Fitting a nanobody to a fibronectin type-III domain

How does a binder take hold of a surface where prolines and methionines lie beside acidic side chains and exposed backbone? Nonpolar groups favor burial, while charges and backbone amides need new partners when they lose their water. That is the problem posed by our site, on a fibronectin type-III domain-containing protein from Cafeteria roenbergensis.

Here is the target: MAAASADGAAPPKPDPPLPQNPQEESIDLEWAAVAGATGYIVLVRLFPEPFESAKEHFVLGDACKTTVSPLRPTSTYGFRLVAVRGTARSEPSEECMMDTQAADCTPKERKCAVM

And here is the starting nanobody: QVQLVESGGGLVQAGGSLKVSCAASGRTFSRLTMAWFRQAPGKEREFVSGINYLGETKYADSVKGRFTISRDNTKNTVSLQMDSLKPEDTAVYYCAALYGYRGGSYRESYFSYWGQGTQVTVSS

Folding the sequences together gives this model.
Amino acid sequence: MAAASADGAAPPKPDPPLPQNPQEESIDLEWAAVAGATGYIVLVRLFPEPFESAKEHFVLGDACKTTVSPLRPTSTYGFRLVAVRGTARSEPSEECMMDTQAADCTPKERKCAVM
Amino acid sequence: QVQLVESGGGLVQAGGSLKVSCAASGRTFSRLTMAWFRQAPGKEREFVSGINYLGETKYADSVKGRFTISRDNTKNTVSLQMDSLKPEDTAVYYCAALYGYRGGSYRESYFSYWGQGTQVTVSS
């Protein structure tokens, strides 16, 4: 409320993003707009790597959705959302997780390694 | 943070039925994927059933057709109806949760939040 409205203050900690539409090498994310945010960053980790090693995926403009790519097929990824206001960053959201799809539903052992 | 509390465990005769429930605290229950795991004495904890934030369900082969998982986003609960119980279903049943998961593997290590467990005992 009042604390969140200060000029230059970091946005509030977001709710976790909602992962959707998993593909072989990408996962879509969407989220509710965060009050005061001018942009977003998604932190991406490949399970079981620790979250401290997560990569930053910058979201275009102030969009509340993104596609994270490239990702490894047949893999589990964790995501946390960060809301940005100017140079100020919120605390990261709680983590959500989603599996990518298997590479090519038909191959015996041709493309990506089986899990 | 999410806190999970199981209830409904107890003693039941083989062939009987029992319902265990898990109440979740917090305002984001509808975004959680929920699962039940169980651990019998001397065994590793194993997956029993899961229900994701879209309501899609999965069951371990050993419980398919006998167990039904459901969720109530109004009451922030997930329930496991266990029918045709067998002595080998005897275990401590744990409720677990994580945000946003829509995969098929339901690995124990994915789950960030765990209840304390409720004992289910099936007597011959």

Numbering runs sequentially along each chain, without an antibody scheme. All structures and binding outcomes here are computational estimates, and none has been measured.

At the start, the binder's CDR1 reaches target D15 and P16, and its CDR2 meets target L18 and P19. CDR3 pairs with the backbone of target M97 and spreads its side chains around that strand. Each candidate is made from the incumbent, the best design so far, and compared with it.

We begin with Y99L in CDR3, which is predicted to bind far worse. The tyrosine lies against target P16, E94 and C96 while its backbone hydrogen-bonds to that of M97. With leucine, no reliable binding arrangement emerges. A broad ring plausibly covers this patch in a way that a smaller, branched chain cannot.

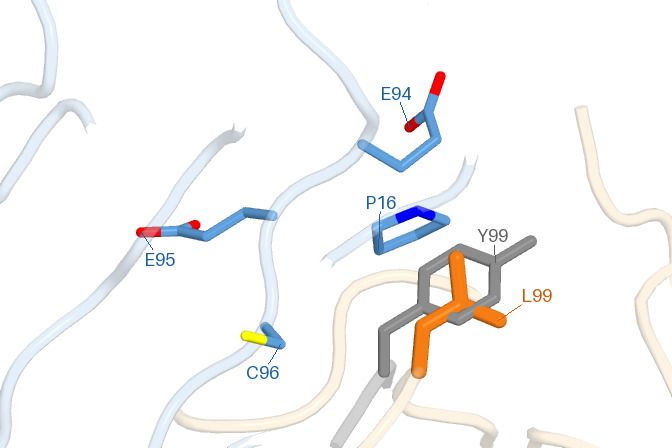
Y99L is shown beside target P16, E94 and C96, with the old side chain gray, the new one orange and the target's residues blue. Throughout, dashed lines are the polar contacts of just the one model drawn; the description keeps to bonds found in a majority of the models.

Y101I, further along CDR3, outperforms the starting design in silico. Isoleucine keeps the backbone bond to target M97 and trades tyrosine's side-chain contacts with M97 and D99 for a nonpolar one with M98. Binder R102 leaves M98 for a salt bridge with target D99 and takes over target T76 from binder Y110. The gain may come from this whole rearrangement. We carry Y101I forward.

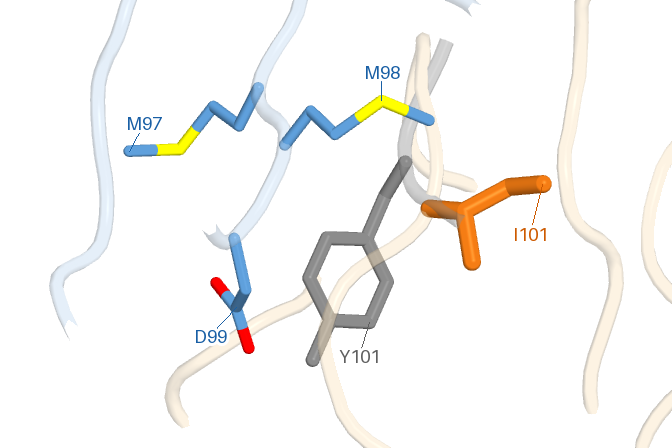
Y101I is shown with target M97, M98 and D99.

With G100V, also in CDR3, predicted binding is sharply reduced. Glycine only grazes target P19, C96 and M97. Valine rests against P19, but binder Y53 loses its hydrogen bond to that proline's backbone, and binder R102 lets go of target T76. The added contact seems to come at its neighbors' expense.

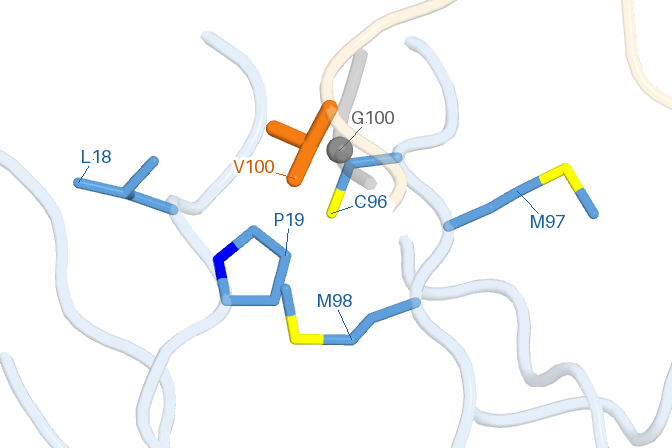
G100V appears among target L18, P19, C96 and M97.

The CDR3 pair R102Y+G103L underperforms heavily in silico. Tyrosine leans on target M98, giving up arginine's hydrogen bond to T76 and salt bridge to D99. Leucine hardly reaches D99, which the glycine backbone hydrogen-bonds in the incumbent. Depriving that carboxylate of partners is a likely cost, though we cannot divide the blame.

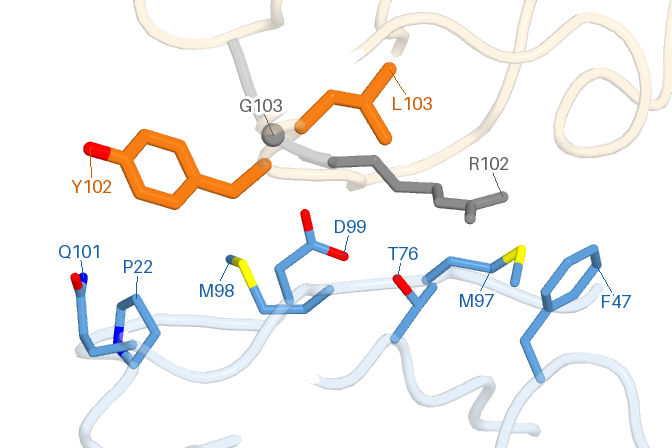
R102Y+G103L is shown with target T76, M97, M98 and D99.

Now take G100Y+I101Y, which leaves predicted binding about unchanged. The new ring at 100 stretches across target P16 through P19 and C96. The restored tyrosine at 101 hydrogen-bonds to target D99 but lacks the backbone bond to M97, and binder Y53 loses target L18 and P19. Gains and losses may cancel, and the incumbent stays.

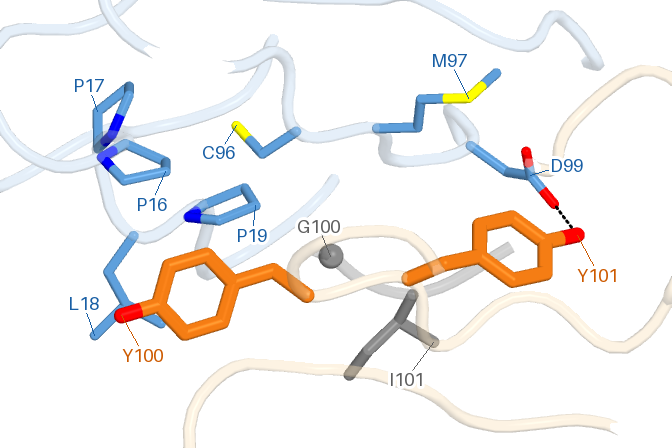
G100Y+I101Y appears with target P16 through P19, C96, M97 and D99.

R102D is predicted to bind much worse. Arginine lies along target T76 and M97 and pairs with D99, whereas the aspartate design finds no dependable placement. We can infer that a short, negative side chain is a poor neighbor for the target's own carboxylate.

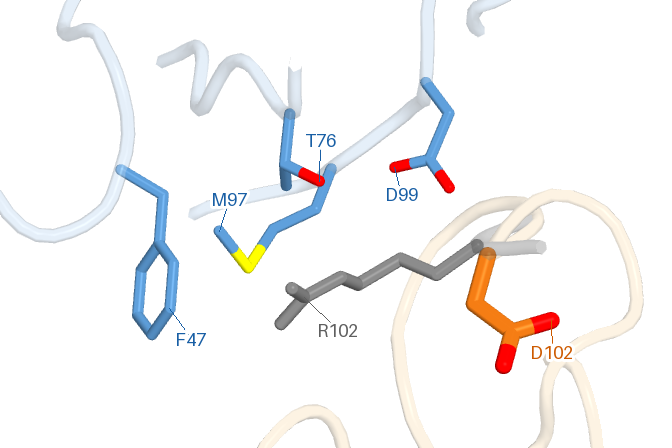
R102D is laid onto the earlier design's pose, near target F47, T76, M97 and D99.

For L98E+G100V, predicted binding is greatly reduced. Binder L98, in CDR3, normally sits against target M97, and this candidate cannot be placed with confidence. A charge beside methionine could be unfavorable, but G100V alone already does severe damage, so we learn little about the glutamate.

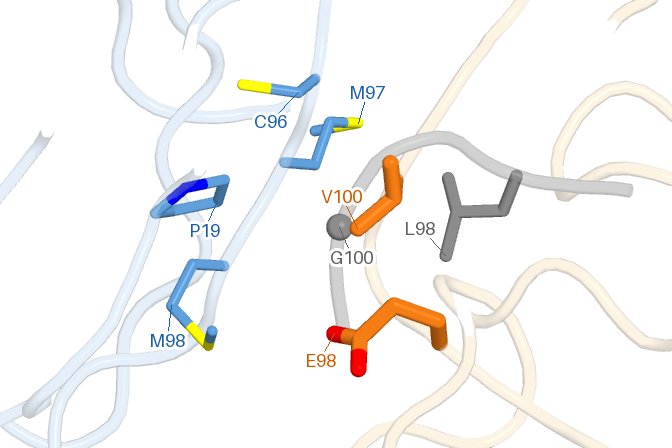
L98E+G100V is shown with target P19, C96, M97 and M98.

G100F underperforms by a wide margin in silico. The ring reaches target L18, P19 and C96 far more fully than glycine can, yet the binder shifts. Its Y53 comes away from L18 and P19, and its R102 loses the hydrogen bond to target T76. Positions 100 and 53 may be competing for the same surface.

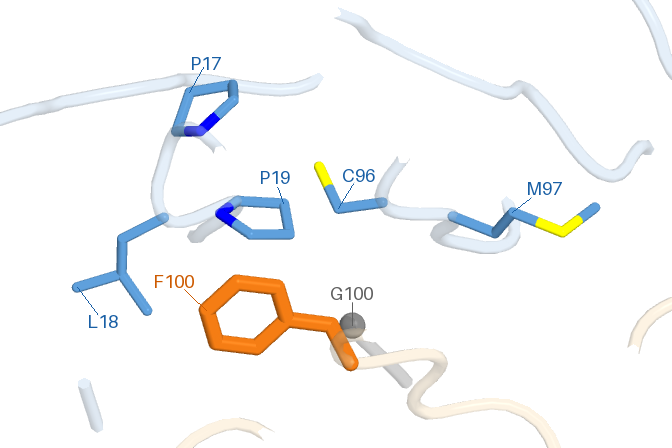
G100F appears beside target L18, P19 and C96.

Turning to CDR2, Y53K is predicted to bind far worse. Tyrosine offers a ring to target L18 and a hydrogen bond to the P19 backbone. With lysine, no convincing complex forms. Lysine can donate hydrogen bonds too, but a flexible, charged chain probably suits this nonpolar patch poorly.

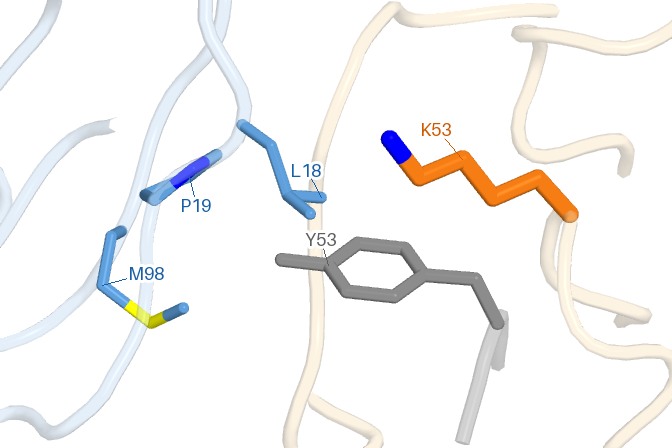
Y53K is shown with target L18, P19 and M98.

Y53S, at the same position, reduces predicted binding, though less severely. Serine makes no lasting contact, presumably because it is too short to stand in for tyrosine. CDR3 changes as well: binder I101 loses target M98, and binder G103 loses its backbone bond to target D99.

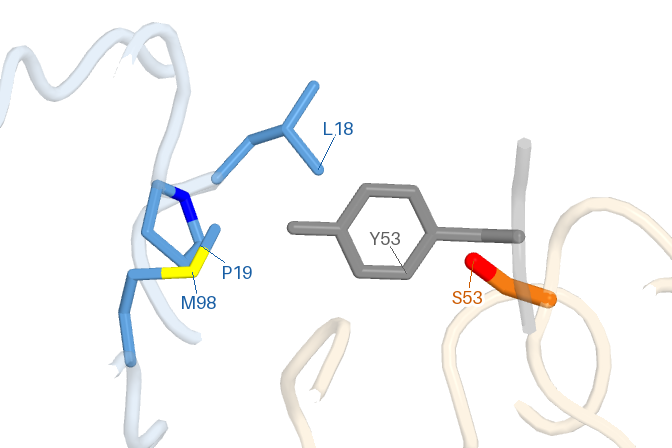
Y53S is shown with target L18, P19 and M98.

Back in CDR3, I101V is predicted to bind much worse. Valine is just one carbon smaller and keeps both the backbone bond to target M97 and the contact with M98. The contacts do not explain so large a drop.

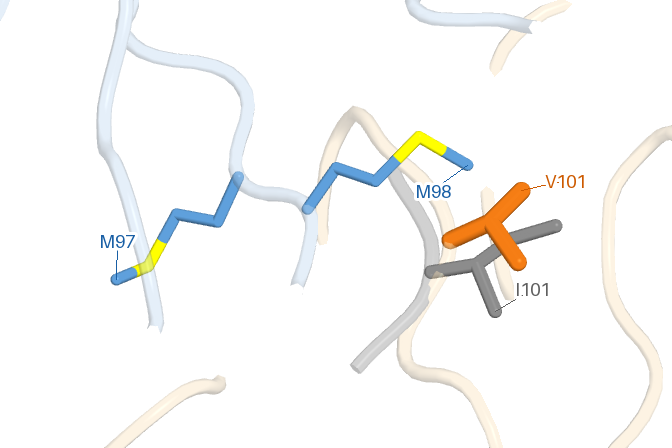
I101V appears next to target M97 and M98.

G100R strongly underperforms in silico. Where glycine brushes target P19, C96 and M97, arginine yields no trustworthy structure to inspect. Its long, charged chain may be hard to accommodate among these largely nonpolar groups.

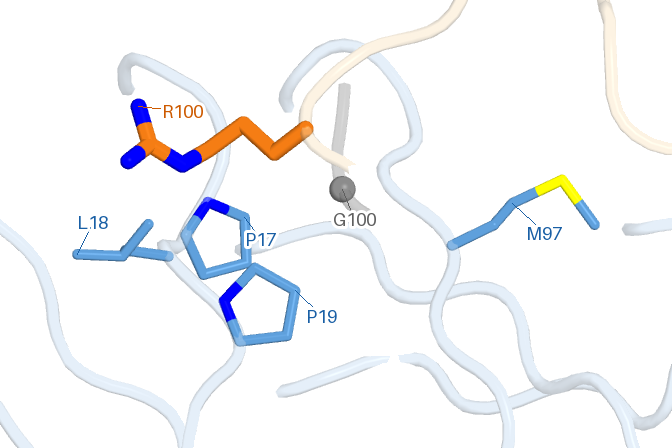
G100R is shown among target P17, L18, P19 and M97.

With I101T, predicted binding is reduced. The backbone bond to target M97 survives, but the contact with M98 goes, as might be expected of a smaller, more polar side chain. That cannot be the whole story, since valine keeps the contact and fares worse still.

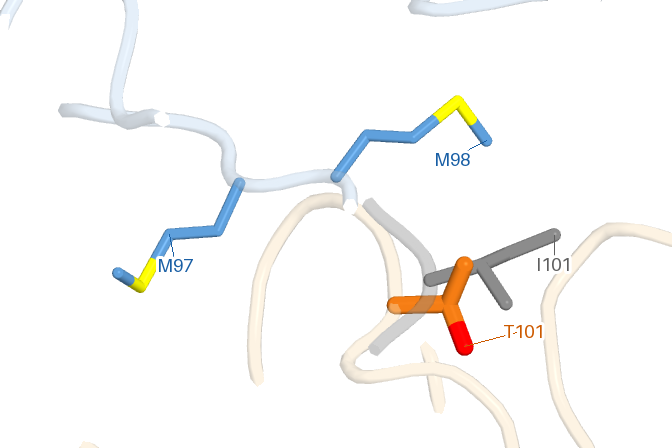
I101T appears next to target M97 and M98.

G100I+Y113K, both in CDR3, is predicted to bind worse. Lysine turns tyrosine's hydrogen bond with target E94 into a salt bridge. Isoleucine settles against target P19, while binder Y53 loses L18 and P19 and binder I101 loses target M98. The disturbance of Y53 is familiar, but neither substitution is tested alone.

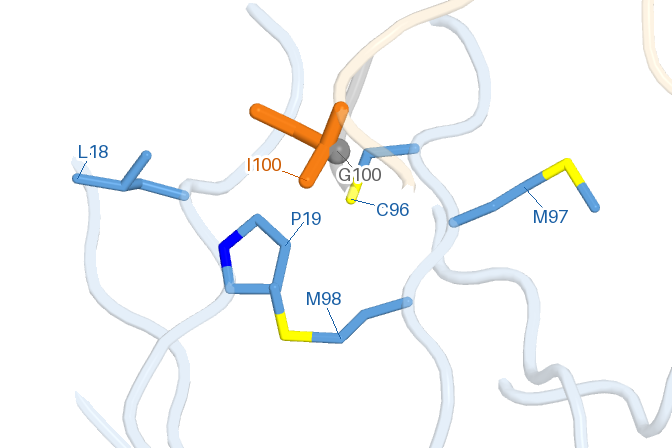
G100I is shown with target L18, P19, C96 and M97.

Consider I101K+S112K, again in CDR3, for which predicted binding is improved. K101 keeps the backbone bond to target M97, lies against that methionine and forms a salt bridge with D99, while binder R102 gives up target D99 and T76. At 112, where serine has no lasting contact, lysine pairs with target E94. Matching these acids with positive charges is a plausible explanation, although neither lysine can be credited separately. This candidate becomes the incumbent.

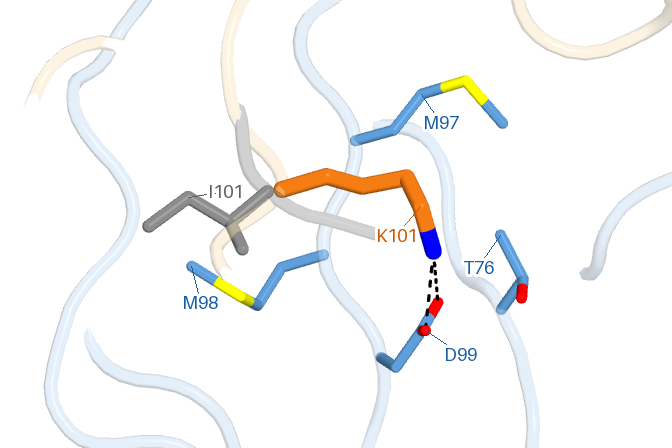
I101K is shown with target T76, M97, M98 and D99.

On that background, Y99K underperforms drastically in silico. It removes the ring that covers target P16, E94 and C96, and no credible arrangement takes its place. Nearness to an acid is apparently not enough to justify a lysine. As with leucine, the missing aromatic surface is the likely cause.

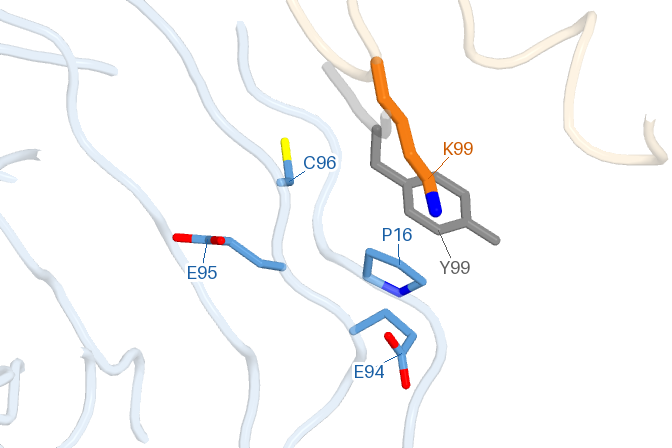
Y99K appears beside target P16, E94 and C96.

G100D is predicted to bind far worse. Glycine only skims target P19 and M97 in this incumbent, whereas aspartate presses against P19 and C96, and binder T28 loses its contact with target D15. Taking water from a carboxylate without giving it a positive partner may be the cost.

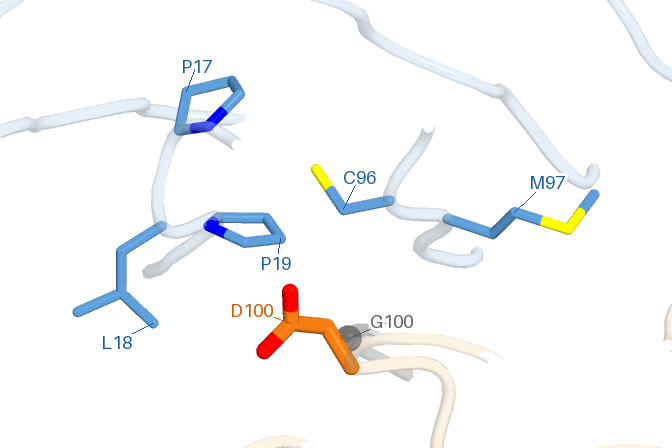
G100D is shown among target L18, P19, C96 and M97.

The best design overall therefore carries Y101K+S112K relative to the start. It is predicted to bind far better than the starting nanobody, with moderate confidence in the modelled interface.

Here is its sequence: QVQLVESGGGLVQAGGSLKVSCAASGRTFSRLTMAWFRQAPGKEREFVSGINYLGETKYADSVKGRFTISRDNTKNTVSLQMDSLKPEDTAVYYCAALYGKRGGSYRESYFKYWGQGTQVTVSS

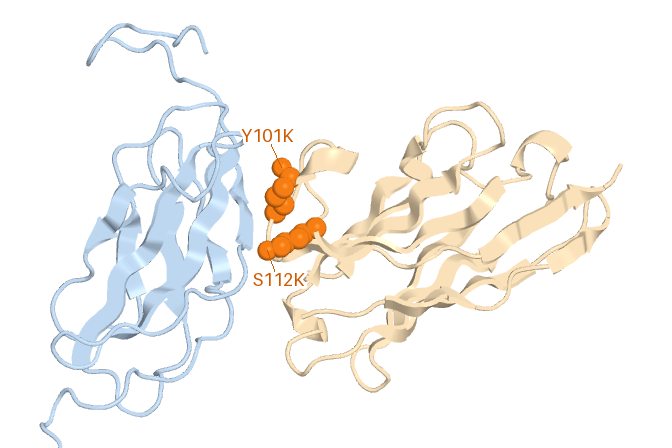
The whole final complex shows the target in pale blue, the binder in pale orange and the side chains that differ from the start as orange spheres.

So what does this target want? The predictions favor a CDR3 whose backbone pairs with target M97 through binder positions 99 and 101. They favor tyrosine at binder 99, over target P16, E94 and C96, and tyrosine at binder 53, reaching the backbone of target P19. Binder Y110 covers target F47 and M97, and binder R27 pairs with target D15, though neither is varied here. Around this core, the favored combination is lysine at 101 for target D99 and lysine at 112 for target E94, with arginine kept at 102.

The predictions argue against replacing the tyrosines at 53 and 99, putting an acid at 102, or shortening 101 to valine or threonine. At binder 100, glycine is the safest choice: every lone substitution tried there is predicted to bind far worse, and tyrosine, paired with another at 101, only draws level.